User: The target is an archaeal DUF45 domain-containing protein, and the binder is a nanobody.

Target sequence: MNSQITSREKSYNNHKDLVEKILAEYMPQLGINSEVKVKLRNYKTRSAFCNLKTNTIYLNTVLLDLGEEVARYLLLHELIHIKQGKRYHNDEFYKLLYKFIPPEKVKIFQEQIIGELYNIISNAKQKHLANQEI

Starting nanobody: QVQLVESGGGLVQAGGSLRLSCAASGITSSINYEGWYRQAPGKERELVAGIFLKNGKIYYADSVKGRFTISRDNAKNTVYLQMNSLKPEDTAVYYCAASKSRSPIKFYWGQGTQVTVSS

Folding the sequences together gives this model.
């Protein structure tokens, strides 16, 4: 009980610190002077997305455990949408993204994200089926 | 409102040292992050060093590790950047930035101080 609550609170604080570090790195370089909110949520099928009206990034907390480089990719991706005010991916989006993260690394991070989301979904389905057998 | 004032820039020969200061004033009680950024002509502003006040964690750009040291005097609300072994590539306008500990995240900026490193 106590160790699980403490471990979860410590993990959340580490994720918050990581997000603040990454925003401190990228927001100035992208010239984002507006306020940005980041909300950490657990998702099964979503990695990250943003609300352009509120400048809010929603970030799948589970994916932050894949490491700092994946977290940097996820946040940078959404920050570029905030900078452009557009949800779609045009040539200028990729030019900005690749300025900071080479295309070959982006591909690796996308594969890691997809793999983790698949594991989350697969584990949930196995747990659900096991409960129904009883 | 947070106001940031940088000082300590100037002209220095390669291999030399400078110490930048950034004094914070106004409503400073919620500040949790302070950082140094630099912008050379024709380039984007980049992170040089940052410090998180709540946990004391410090981060450096790879290009300055081992040469630059960020530190803070909490009583004076002042953050410092000690720059040693300066190179011509370090020439830039250096900016101090701060942000609050709570969402939403917004950066407050100083006016900048010029650092010029001659070869």
């Amino acid at each position: 009980m106590n160790s699980q609550i403490t471990s979860r609170e410590k993990s959340y604080n580490n994720h918050k610190d990581l997000v603040e570090k990454i925003l401190a790195e990228y927001m100035p370089q992208l010239g984002i002077n507006s306020e940005v909110k980041v909300k950490l949520r657990n998702y099964k099928t979503r990695s990250a997305f943003c609300n352009l009206k509120t400048n809010t990034i929603y970030l799948n907390t589970v994916l932050l455990d894949l490491g700092e480089e994946v977290a940097r990719y996820l946040l940078l991706h959404e920050l570029i949408h905030i900078k452009q005010g557009k949800r779609y991916h045009n040539d200028e989006f990729y030019k900005l993204l690749y300025k900071f993260i080479p295309p070959e690394k982006v591909k690796i991070f996308q594969e890691q994200i997809i793999g983790e989301l698949y594991n989350i979904i697969s584990n949930a389905k196995q747990k659900h089926l096991a409960n129904q057998e009883i | 409102q947070v106001q940031l004032v940088e000082s300590g820039g100037g002209l220095v020969q390669a291999g030399g040292s400078l110490r930048l200061s950034c004094a914070a004033s106004g409503i400073t009680s919620s500040i949790n992050y302070e950082g140094w950024y630099r912008q050379a002509p024709g380039k984007e502003r980049e992170l040089v060093a940052g410090i998180f006040l709540k946990n004391g964690k410090i981060y450096y750009a790879d290009s300055v590790k081992g040469r630059f040291t960020i530190s803070r005097d909490n009583a004076k609300n002042t953050v410092y950047l000690q720059m040693n072994s300066l190179k011509p590539e370090d020439t830039a306008v250096y900016y101090c930035a701060a942000s609050k500990s709570r969402s939403p995240i917004k950066f407050y900026w100083g006016q900048g101080t010029q650092v010029t490193v001659s070869s």

Where do they meet?

Reply: The site spans the target's helical residues from K16 to Q29, a loop and strand from N33 to V38, and helical K99. Numbering is sequential along each chain, with no antibody scheme. Every structure here, and every gain, loss or tie, is computed rather than measured.

User: What do the swaps S103N and I105V do in CDR3?

Reply: The modelled interaction gets much stronger, and this candidate becomes the working design. Where S103 only grazes the target strand, N103 rests against K37 and hydrogen-bonds to the V38 backbone. V105 keeps isoleucine's contacts with target L23 and M27 and its backbone bond to V36. The new hydrogen bond may help, but neither swap is tested alone.

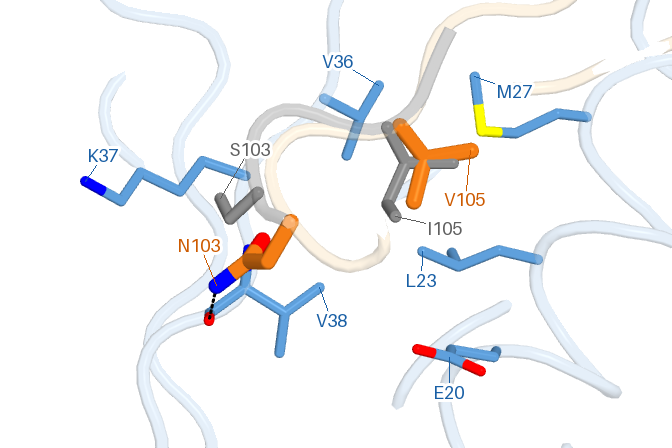
S103N and I105V appear near target L23, M27, K37 and V38, with old side chains gray, new ones orange and target residues blue. Only one of the repeated predictions is pictured each time, with dashes for its possible hydrogen bonds; a bond that most other predictions lack is treated as absent in the text.

User: What about N103W?

Reply: The calculation strongly disfavors it. Tryptophan touches target K16, V19, E20 and V38, but gives up the K37 contact and the V38 hydrogen bond. The added surface apparently does not compensate here.

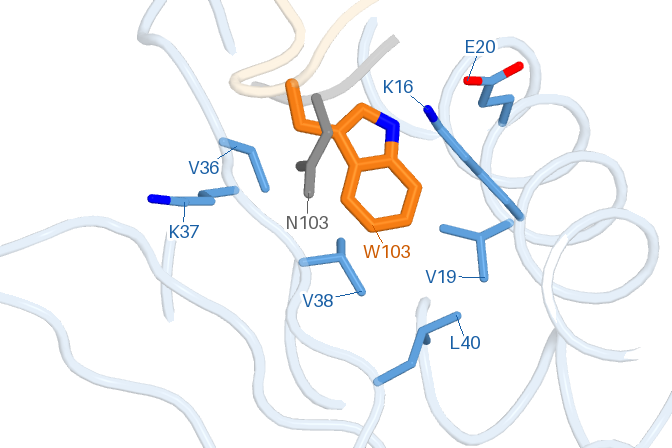
N103W is shown with target K16, V19, E20 and V38.

User: And N32Y in CDR1 with V105R?

Reply: Binding becomes far less likely, by the model. Either residue at 32 only brushes target E20. R105 keeps valine's contacts and adds a bond to the E20 backbone, while binder N55 loses its bond to target D17. A long, charged side chain may suit the nonpolar L23 and M27 patch poorly.

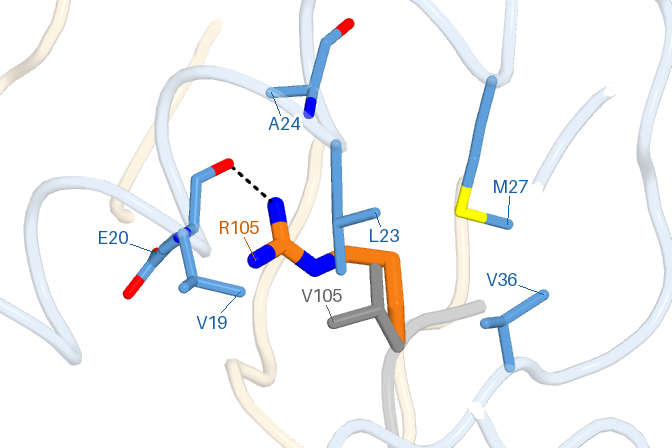
V105R is shown beside target E20, L23 and M27.

User: How do R102L and F107V fare in CDR3?

Reply: They are heavily disfavored by the calculation. In the working design, R102 forms salt bridges with target D17 and E20, and F107 covers target A24, M27 and P28. Removing both charge and ring plausibly costs too much, but the candidate cannot be placed reliably, so its contacts are unknown.

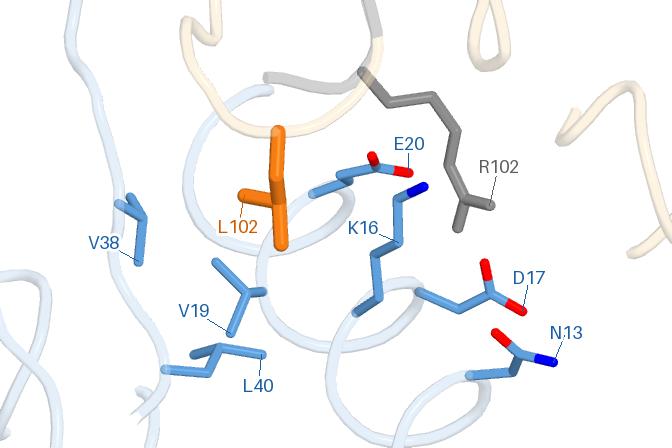
R102L is drawn with target K16, D17 and E20.

User: What does Y33F do in CDR1?

Reply: The modelled interaction weakens. Both rings lie against target A24, so the contacts do not explain why the hydroxyl matters.

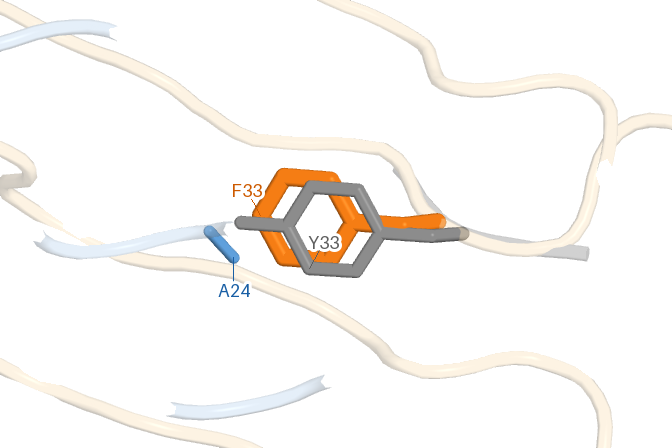
Y33F appears beside target A24.

User: And V105Y with F107V?

Reply: This candidate is much less likely to bind, by the model, and has no dependable predicted arrangement. Enlarging 105 while shrinking 107 may spoil their shared fit around target M27.

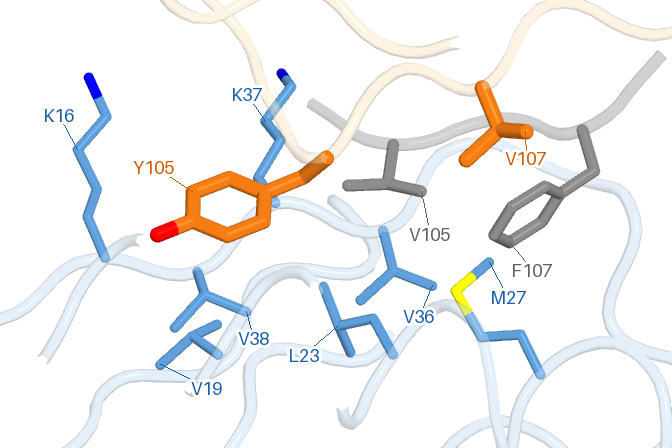
V105Y and F107V are shown with target L23, M27 and V36.

User: What happens with R102G and P104L?

Reply: The modelled interaction gets far weaker. Glycine loses the salt bridges to target D17 and E20, and leucine keeps proline's contact with target K37 but not E35. Binder N103 also lets go of the strand, although N32 gains a bond to target E20. The lost charge pairing is a likely contributor.

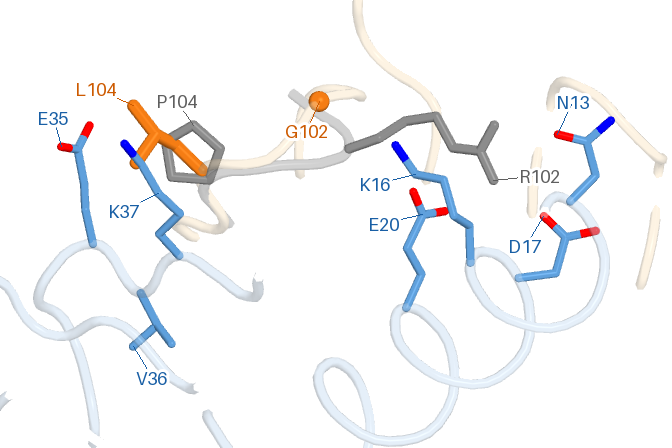
R102G and P104L appear with target D17, E20, E35 and K37.

User: What about P104R?

Reply: The calculation favors it, and it joins the working design. Arginine keeps the contacts with target E35 and K37 and adds a salt bridge to E35, which probably explains the gain. Binder N103 meanwhile trades its K37 contact and V38 bond for a hydrogen bond to target K16.

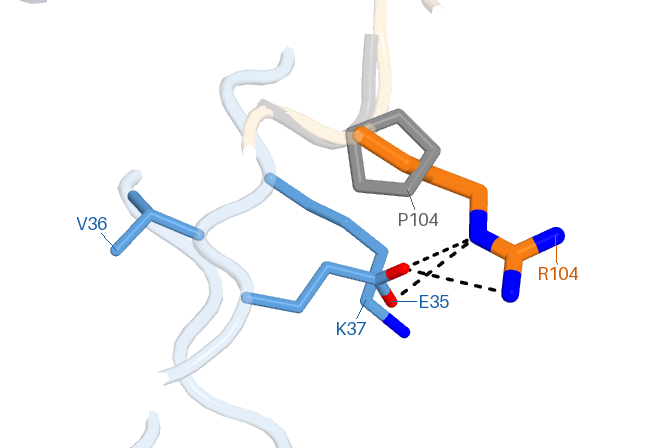
P104R is shown beside target E35, V36 and K37.

User: And F52L in CDR2 with V105I?

Reply: Binding is less likely, by the model. Position 52 shifts from target E20 and K21 to D17 and E20, while I105 has the same partners as valine. Binder N32 and R102 even gain contacts, so the interface offers no clear explanation.

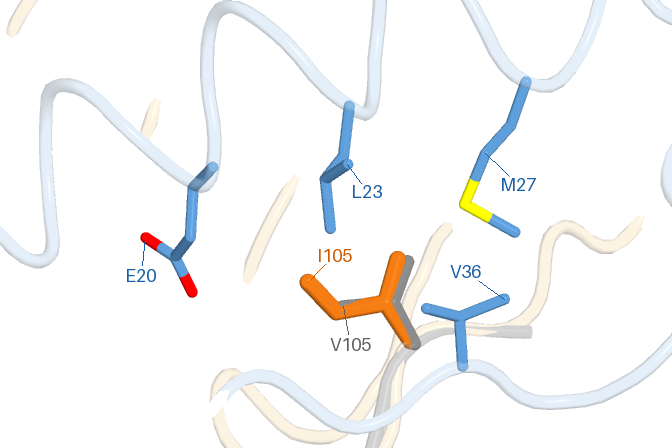
V105I is drawn with target E20, L23, M27 and V36.

User: How does R104G fare?

Reply: It is strongly disfavored by the calculation. A backbone hydrogen bond to target E35 replaces the salt bridge and the packing against E35 and K37. Binder R102 also loses its bridge to target D17. Glycine's flexibility may loosen the loop.

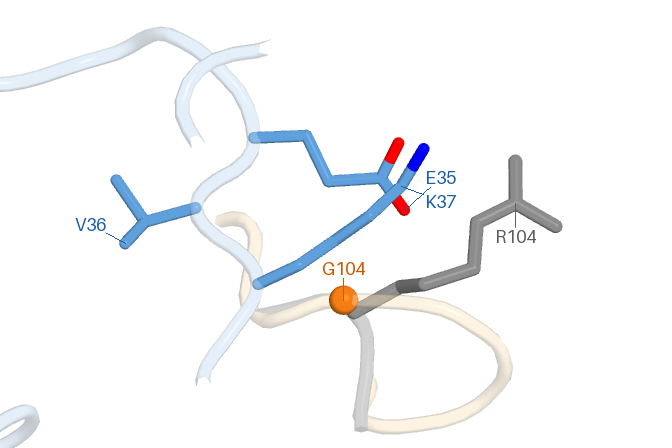
R104G appears with target E35, V36 and K37.

User: What does F107L do?

Reply: The modelled interaction gets weaker. Leucine still meets target A24 and P28 but no longer reaches M27, suggesting that the larger ring fills this surface better. Elsewhere, hydrogen bonds form, but salt bridges to target D17 and E20 are lost.

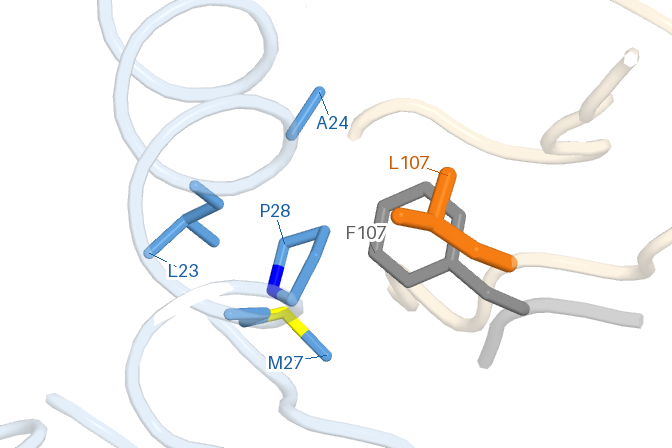
F107L is shown with target L23, A24, M27 and P28.

User: And F52N?

Reply: The model makes this candidate more likely to bind, so it becomes the working design. Phenylalanine lies against target E20 and K21, whereas asparagine hydrogen-bonds to E20. Binder N32 and Y33 also engage E20, though K57 loses its salt bridge to target D17. A small hydrogen-bond donor seems to suit this charged spot.

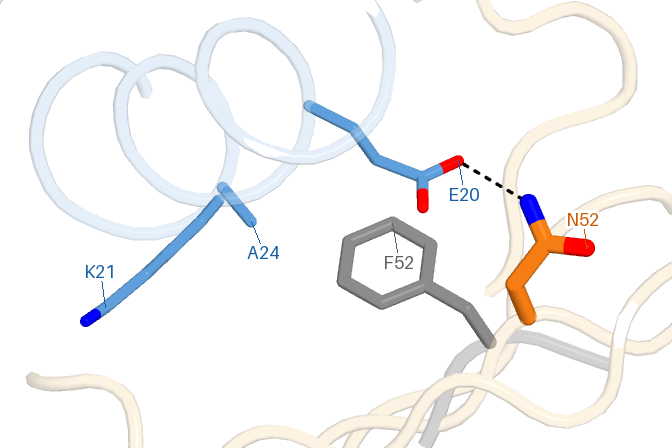
F52N appears beside target E20, K21 and A24.

User: What about R102K?

Reply: The modelled interaction weakens sharply. Arginine bridges target D17 and E20, while lysine finds no stable partner, and binder N103 loses its bonds to target K16 and V38. Charge alone seems insufficient without arginine's broad, forked tip.

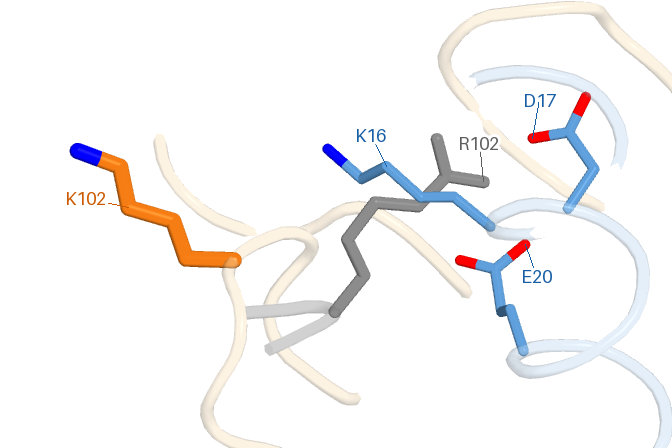
R102K is drawn with target K16, D17 and E20.

User: How do K100L and N103W fare together?

Reply: The calculation finds little difference, so the working design stays. Neither residue at CDR3 position 100 holds a target contact. W103 loses the hydrogen bond to target K16 but lies against K16, V38 and L40 and keeps a backbone bond to V38. That bond may be why tryptophan is tolerated now, though the surrounding sequence also differs.

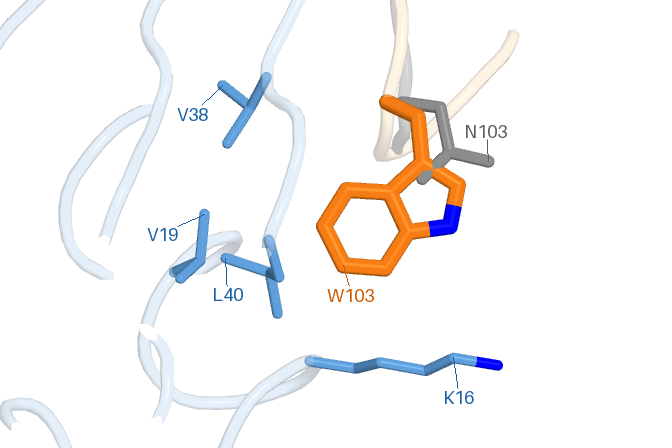
N103W appears with target K16, V19, V38 and L40.

User: And V105H?

Reply: By the model, binding is far less likely. Histidine keeps target L23 and the V36 backbone bond but touches V38 instead of M27, and binder R102 loses its bridge to target E20. A polar ring probably fits this nonpolar patch poorly.

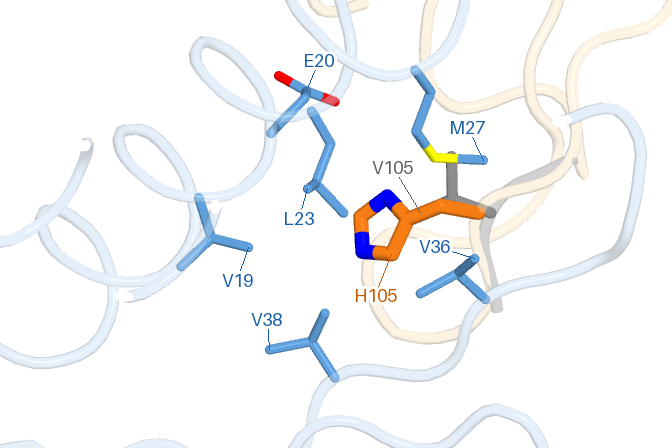
V105H is shown with target L23, M27, V36 and V38.

User: What happens with Y33A and V105I?

Reply: The calculation heavily disfavors the pair and yields no trustworthy placement. Alanine removes the ring that rests on target E20 and A24, a plausible cost, but isoleucine's share cannot be separated.

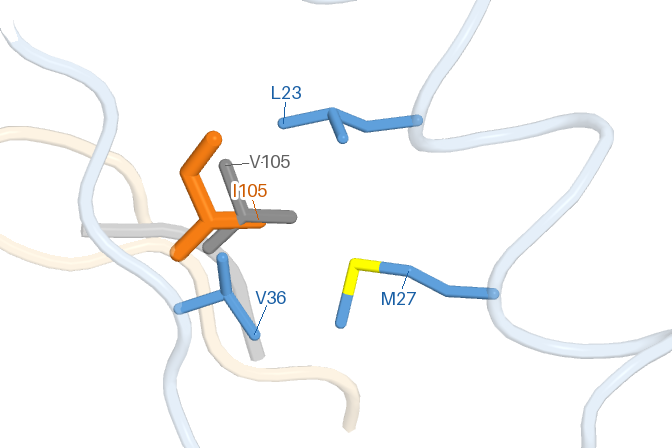
V105I appears beside target L23, M27 and V36.

User: What does Y59H do in CDR2?

Reply: The modelled interaction becomes weaker. Histidine keeps target K21 but loses tyrosine's packing and hydrogen bond with E20, perhaps because it is shorter. Binder R102 also loses its bridge to E20.

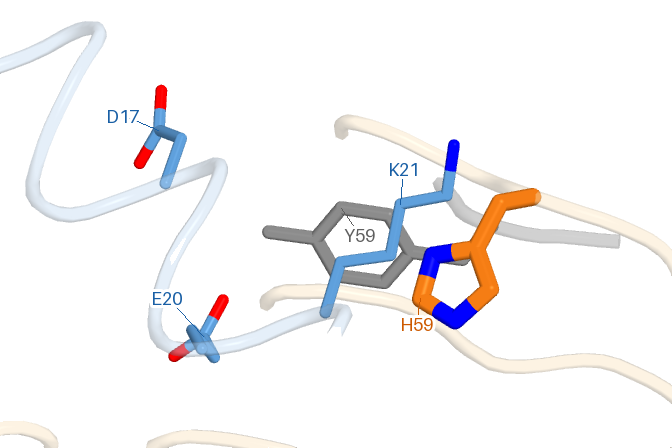
Y59H is drawn with target D17, E20 and K21.

User: Which design comes out best overall?

Reply: The one carrying F52N, S103N, P104R and I105V, which the calculation strongly favors over the start and models with a confident interface.

Final nanobody: QVQLVESGGGLVQAGGSLRLSCAASGITSSINYEGWYRQAPGKERELVAGINLKNGKIYYADSVKGRFTISRDNAKNTVYLQMNSLKPEDTAVYYCAASKSRNRVKFYWGQGTQVTVSS

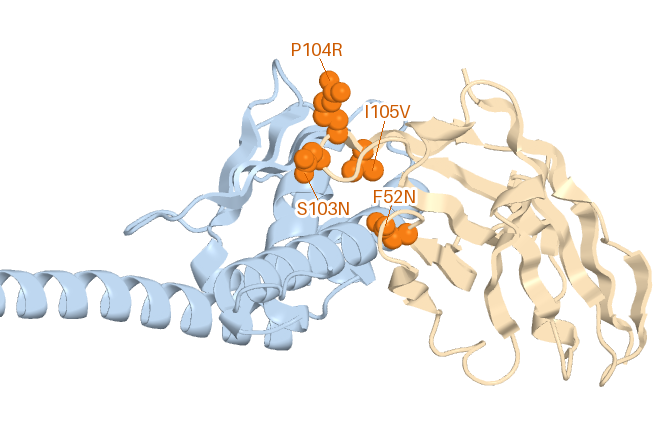
The whole final complex shows the target in pale blue, the binder in pale orange and the changed side chains as orange spheres.

User: What does this target want from a binder?

Reply: The predictions favor polar partners for the target's acidic D17 and E20: arginine at binder 102, asparagine at 52 and tyrosine at 59, supported by N32 and N55. On the target's nonpolar L23, A24, M27 and P28, they favor compact valine at binder 105, phenylalanine at 107 and tyrosine at 33. Framework Y37 and W109 also cover this patch, but are untested.

Along the target strand, the favored design pairs the backbones of binder 103 and 105 with V38 and V36. Asparagine suits 103, where tryptophan is tolerated in only one setting. Arginine is preferred at 104 beside target E35, although their salt bridge is absent from the final model.

The predictions argue against replacing binder R102, even with lysine, putting glycine at 104, placing bulky or charged residues at 105, or trimming the aromatic side chains at 33, 59 and 107.